# Minibinder variants against ribosomal protein bL9

The target was large ribosomal subunit protein bL9 from Bacillota.

Target sequence: MKVILQKDVKGLGKKGEVVNASDGHARNYLLPRGLAKEANEGNIHNLKQKKKAKKRKKERELEEAQEQAKSLEGKIFTFKVKAGENGRLFGSVTTSDIADKIEQKTGQKIDKRKIDLNDNIRTLGTKKVSIKLHKNVTADVKVKVTEA

Starting binder sequence: SAEYQDRFGNLRQKFEWTIDDYRRDAEDDLDDEDVQDFMEDMAELMRKLRKTIRNYRQYLREYRANGGKPPPNQ

In silico complex, binder last:
């Protein structure tokens, strides 16, 4: 019996694979436990459409991230803040502040969680800040903090 | 210290983001590549967490050795 695996099954195959299983194994173990579906024409068609749609979605997400990265790369975002002696801020510049500034200046909404900032910025100066827009797409921006 | 509060807080946000991303992908059924990517991302975050904890423990040892004052920056 041909079945579409719904989960990895050791010794048989991986999730999403169409494999041959014995009729007994399929009917008494795989199908009742939801580990597989029968590989009839309808289920195979749905599987193919779902895989195709997922591939197109992944392609669109990558392309959108690449366009975002191009528009952000190397841009300077300036914060004018109050600082005390020796150039320390009374507060800090956070990922939330950076995301808001990017949206203000470029119109692009950036999830602050994508901004790679280990320590909030507490001194004047310019710091390179990386934004992970996608698994394989990063944009580097400059955050310039000056005294108001 | 405010530096380590930032580091742990920012790391917490990265864990949350990674988990939320996985949850969104699960709505469309995950394939092997999606699971591998998630596992790799989680492993990297765990390495960063372990390193941050080690560095924090070292900071505390140096803090106590320096008479209860922050050690010099490197």
């Amino acid at each position: 019996m041909k079945v579409i695996l719904q989960k990895d099954v050791k010794g048989l195959g991986k999730k999403g694979e169409v494999v041959n299983a014995s009729d007994g194994h399929a009917r008494n173990y795989l199908l009742p436990r939801g580990l597989a579906k029968e590989a009839n024409e309808g289920n195979i068609h749905n599987l193919k459409q779902k895989k195709k749609a997922k591939k197109r979605k992944k392609e669109r997400e990558l392309e959108e991230a690449q366009e975002q990265a191009k528009s952000l790369e190397g841009k300077i975002f300036t914060f004018k803040v109050k600082a005390g002696e020796n150039g320390r801020l009374f507060g800090s510049v956070t990922t939330s502040d950076i995301a808001d500034k990017i949206e203000q200046k470029t119109g692009q909404k950036i999830d602050k969680r994508k901004i790679d900032l280990n320590d909030n910025i507490r001194t004047l100066g310019t710091k390179k800040v990386s934004i992970k827009l996608h698994k394989n797409v990063t944009a580097d921006v400059k955050v310039k903090v000056t005294e108001a | 210290s405010a530096e380590y509060q930032d580091r742990f807080g920012n790391l917490r946000q990265k864990f949350e983001w990674t988990i939320d991303d996985y949850r969104r992908d699960a709505e469309d059924d995950l394939d092997d590549e999606d699971v591998q990517d998630f596992m790799e991302d989680m492993a990297e975050l765990m390495r960063k967490l372990r390193k941050t904890i080690r560095n924090y423990r070292q900071y505390l040892r140096e803090y106590r050795a320096n008479g209860g004052k922050p050690p010099p920056n490197q």

All structures and outcomes here were computed rather than measured, so real binding may differ.

1. The mutation L30K was predicted to weaken binding relative to the starting design. It put a positive charge in place of a hydrophobic side chain in a binder loop. Neither version could be placed reliably on the target, so contacts could not explain the result, and the starting design remained the current lead.

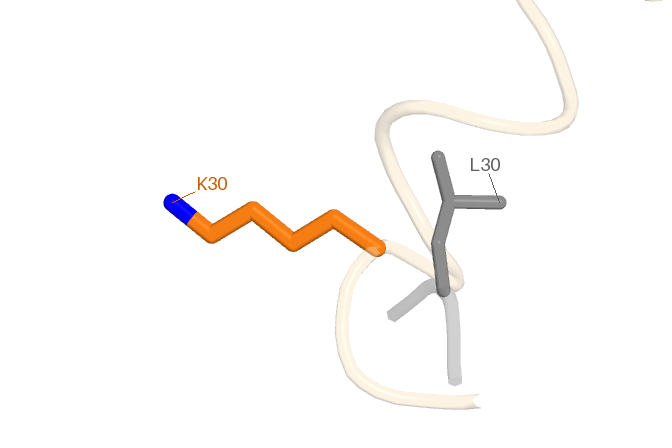
L30K is shown with the old side chain in gray and the new one in orange; target residues, otherwise blue, are too distant to appear. The close-ups each come from a single predicted structure, whose polar contacts are dashed; a bond that most other predictions lack is treated as absent in the text.

2. With E3R, in the binder's first helix, predicted affinity increased. The binder now had a well-defined position on the target, with its Arg3 just grazing target Asp119. So faint a contact suggested that the benefit came less from direct pairing than from reversing a negative charge near an acidic target loop. This variant became the current lead.

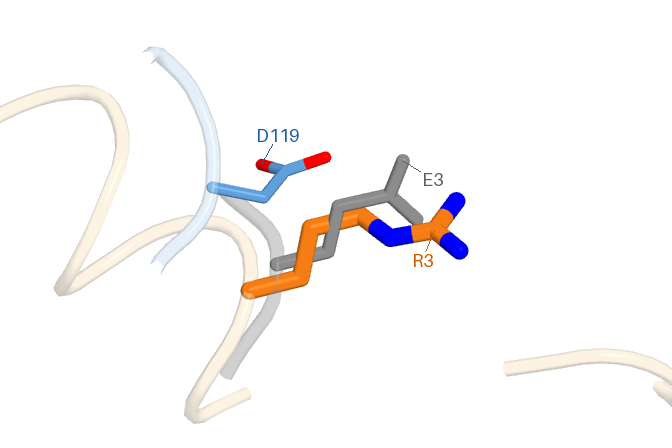
E3R is shown with target Asp119.

3. Computed binding went down when D6L was added to the current lead. In the first helix, binder Asp6 had rested against target Asn120, hydrogen-bonded to its backbone and side chain, and formed a salt bridge with target Arg122. Leucine could supply none of those polar bonds, which probably explained why the binder's placement became uncertain.

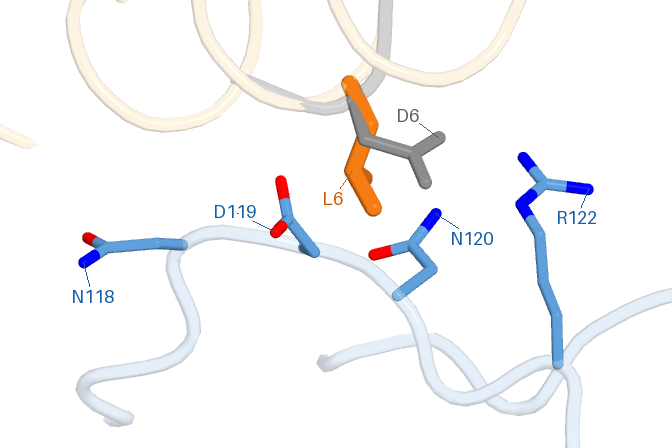
D6L is shown beside target Asn118, Asp119, Asn120 and Arg122.

4. The D6H variant was predicted to bind more weakly than the current lead, and it had no dependable binding position. Histidine can form hydrogen bonds, but its bulkier ring lacks a negative charge, so it presumably could not stand in for aspartate at target Asn120 and Arg122.

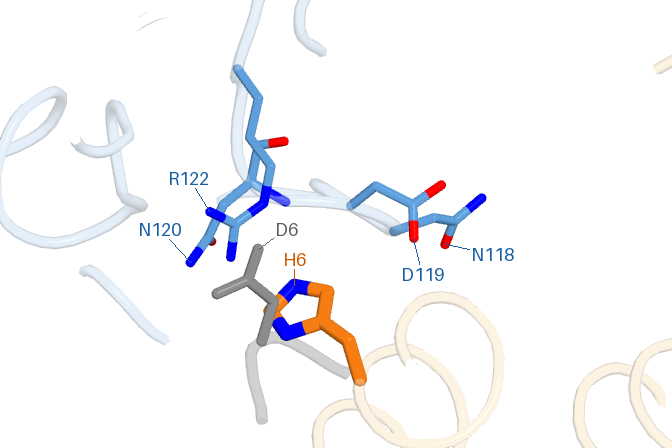
D6H appears with target Asn118, Asp119, Asn120 and Arg122.

5. R7W reduced predicted binding. Binder Arg7, also in the first helix, had lain against target Asp119 and made a salt bridge with it. Tryptophan offered that acidic residue a large neutral ring, a likely reason the complex lost its clear arrangement. Arginine was kept.

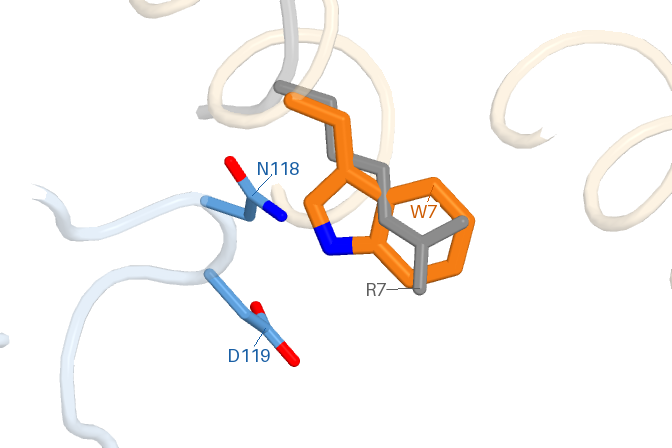
R7W is shown near target Asn118 and Asp119.

6. Predicted affinity decreased with N10S. From the first helix, binder Asn10 had hydrogen-bonded to the backbone of target Leu117 and Asn118 while nestling against Leu117. Serine is polar but may have been too short to bridge those backbone groups. The variant had no well-defined placement and was dropped.

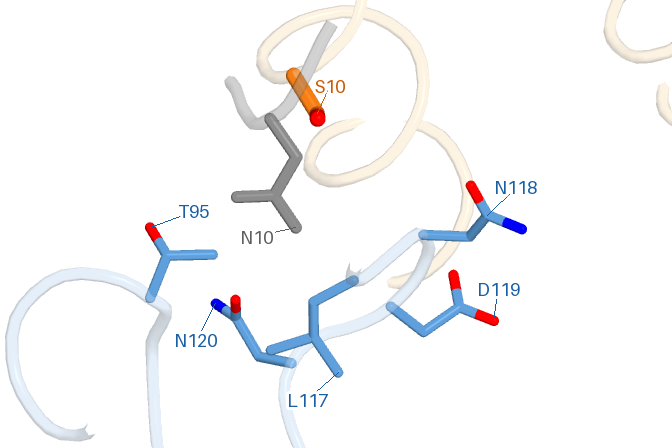
N10S is shown with target Thr95 and the loop from Leu117 to Asn120.

7. D6Q was predicted to weaken binding, and it left the binder's position unresolved. Glutamine kept hydrogen-bonding ability but added length and removed the charge. This suggested that polarity alone could not replace the fit of binder Asp6 to target Asn120 and Arg122.

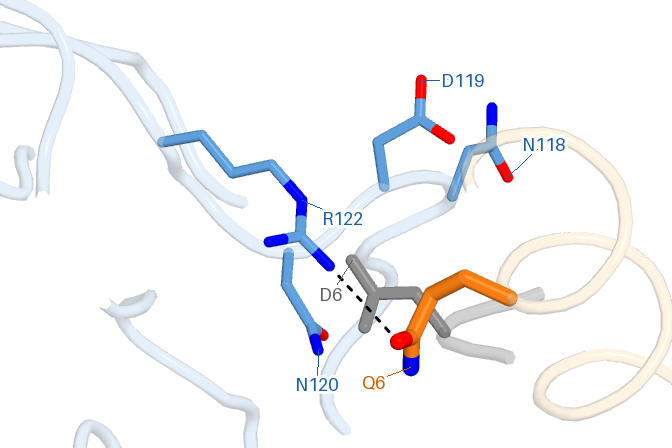
Target Asn118, Asp119, Asn120 and Arg122 are drawn around D6Q.

8. With E16P, computed binding went down sharply. Binder Glu16 had only brushed target Arg113, so losing that contact hardly accounted for the size of the drop or the lack of a reliable complex. More likely, proline, which cannot donate a backbone hydrogen bond, distorted the middle of the first helix.

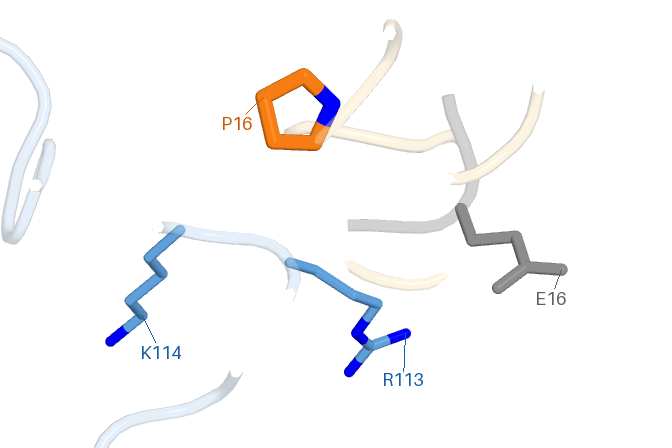
E16P is shown beside target Arg113 and Lys114.

9. The N10L variant was predicted to bind more weakly, and its placement was uncertain. Leucine is close to asparagine in size, but its side chain cannot hydrogen-bond to the backbone of target Leu117 and Asn118. Together with the serine result, this pointed to a need for both the reach and the amide group of binder Asn10.

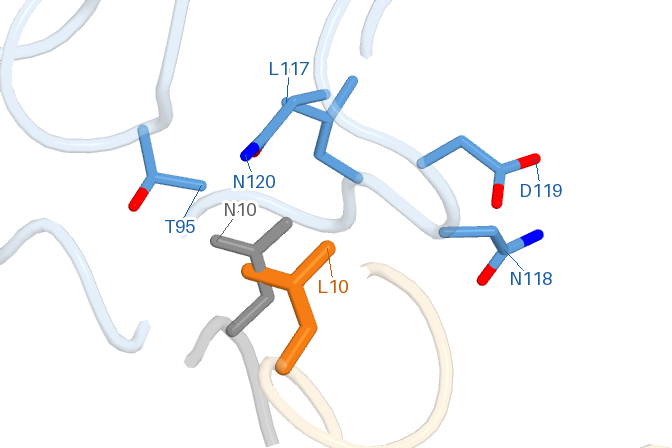
N10L appears with target Thr95 and the loop from Leu117 to Asn120.

10. D29V greatly reduced predicted binding. In the loop after the first helix, binder Asp29 had made a salt bridge with target Lys15 and, through its own backbone, a hydrogen bond to target Lys54. With valine, no clear binding position remained. Besides removing the charge, its branching close to the backbone may have hindered the loop's turn.

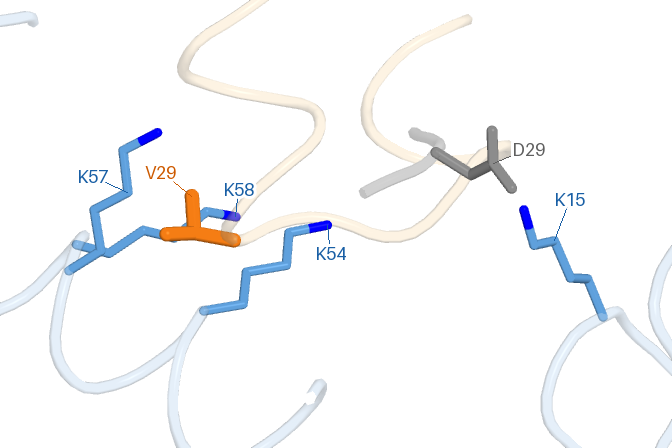
D29V is shown with target Lys15, Lys54, Lys57 and Lys58.

11. Predicted affinity decreased with D6A, and the binder could no longer be positioned with confidence. Alanine is small and suits a helix, so crowding was an unlikely cause. All four replacements of binder Asp6 had removed the short acidic side chain that engaged target Asn120 and Arg122, the simplest shared explanation.

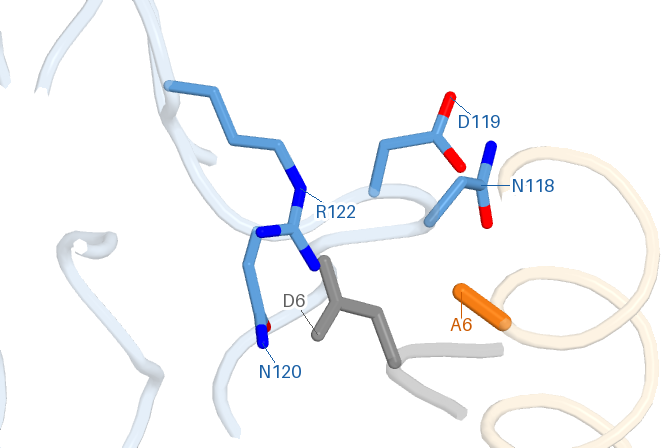
D6A is shown next to target Asn118, Asp119, Asn120 and Arg122.

12. R7K was predicted to weaken binding. Lysine preserved the positive charge, yet the complex became poorly defined. As tryptophan had also fared worse, target Asp119 seemed to favor arginine's flat, charged guanidinium group, which can both pack and donate several hydrogen bonds.

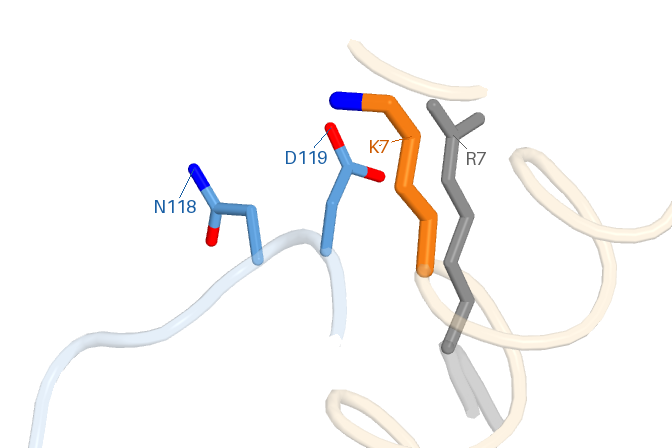
R7K appears alongside target Asn118 and Asp119.

13. The D29W variant was predicted to bind far more weakly. The binder loop's contacts with target Lys15 and Lys54 gave way to an uncertain placement. Like valine, tryptophan may have been too bulky or hydrophobic for a turn among lysines. The current lead still carried only E3R.

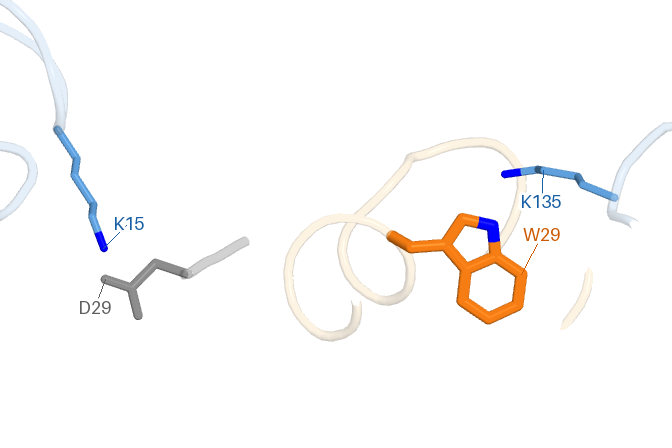
D29W is shown with target Lys15 and Lys135.

14. Computed binding went up with Q13L. In the first helix, binder Gln13 had hydrogen-bonded to target Thr95 and leaned on target Arg113; leucine kept only the latter contact. It may have suited the hydrocarbon stretch of that arginine better, or steadied the helix. The gain came even though binder Asp25 now lay near the similarly charged target Glu61, and Q13L joined E3R in the current lead.

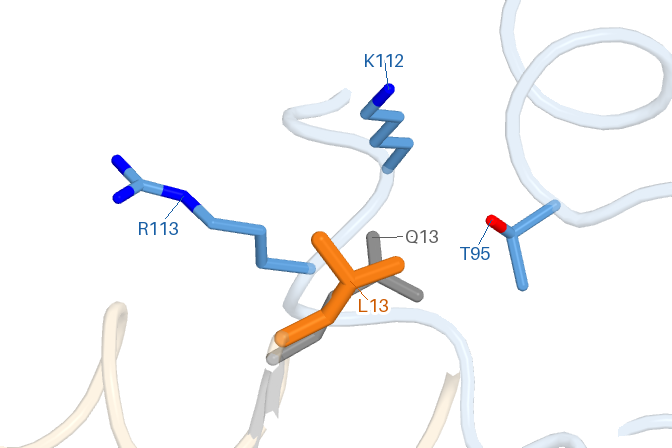
Q13L is shown beside target Thr95, Lys112 and Arg113.

15. D29G improved predicted binding and was carried forward. In the current lead, binder Asp29 had paired with target Lys50 rather than Lys15. Glycine gave up that salt bridge but kept the backbone hydrogen bond to target Lys54. Elsewhere, binder Lys14 lost a hydrogen bond to target Asn118, while binder Asp25 and Asp32 no longer sat near the like charges of target Glu61 and Asp8, respectively. Charge at position 29 was therefore dispensable. The loop plausibly needed a backbone shape that glycine adopts easily, aspartate tolerates, and valine and tryptophan resist.

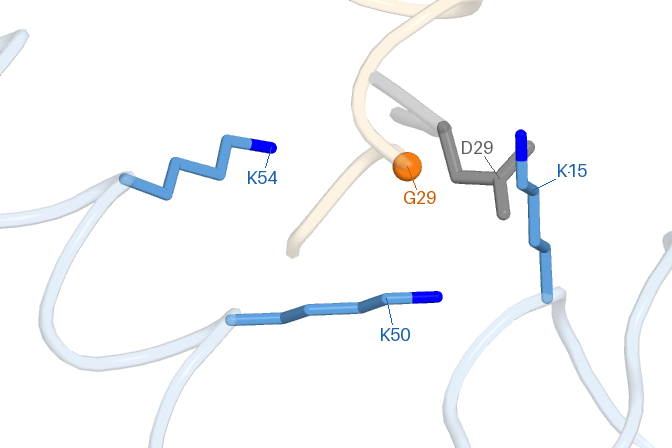
D29G appears with target Lys15, Lys50 and Lys54.

16. Together, R12A, K14R and W17A were predicted to strengthen binding, and all three first-helix mutations were kept. Binder position 12 had no lasting target contact before or after. Binder Lys14 had packed against target Asp116 in a salt bridge, whereas Arg14 lost that pairing and sat near the positive target Lys132, seemingly a poor trade. Binder Trp17 had touched target Asp111, Arg113 and Lys114, and alanine retained the latter two. Binder Asp21 gained a salt bridge with target Lys114, perhaps because removing the ring made room. Binder Arg24 was also no longer near the like charge of target Arg113, although binder Asp37 lost its salt bridge with target Lys135. No single mutation could be credited, since none was tested alone.

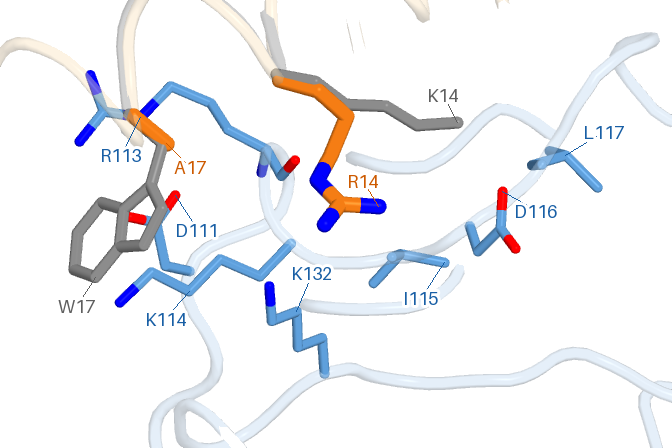
K14R and W17A are shown with target residues including Asp111, Arg113, Lys114, Asp116 and Lys132.

The best design overall carried E3R, R12A, Q13L, K14R, W17A and D29G. It was predicted to bind far more tightly than the starting design, through a confidently modelled interface.

Final binder sequence: SARYQDRFGNLALRFEATIDDYRRDAEDGLDDEDVQDFMEDMAELMRKLRKTIRNYRQYLREYRANGGKPPPNQ

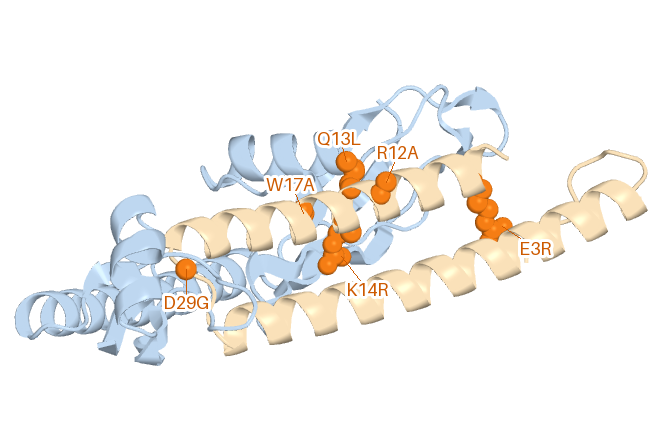
The whole final complex is shown with the target in pale blue, the binder in pale orange and the side chains that differ from the start as orange spheres.

The predictions favored a precise polar match to the target loop from Leu117 to Arg122. On the binder, this meant aspartate at position 6 for target Asn120 and Arg122, arginine at 7 for target Asp119, and asparagine at 10 for the backbone of target Leu117 and Asn118. Arginine was also preferred to glutamate at position 3. Farther along the helix, binder Leu13 and Ala17 supplied nonpolar packing against target Arg113, though the alanine was tested only in combination.

The rest of the modelled interface largely set acidic binder residues against basic target ones: Asp20 with Arg113, Asp21 with Lys114, Asp28 with Lys57, Asp31 and Glu33 with Lys58, Asp34 with Lys54 and Lys58, Glu40 with Lys135, and Asp41 with Lys132 and Lys135. None of these was probed by mutation. At binder position 29, which met target Lys54 through its backbone, glycine was favored. The predictions argued against proline in the middle of the first helix, branched or bulky hydrophobic residues at 29, and even conservative replacements at 6, 7 and 10.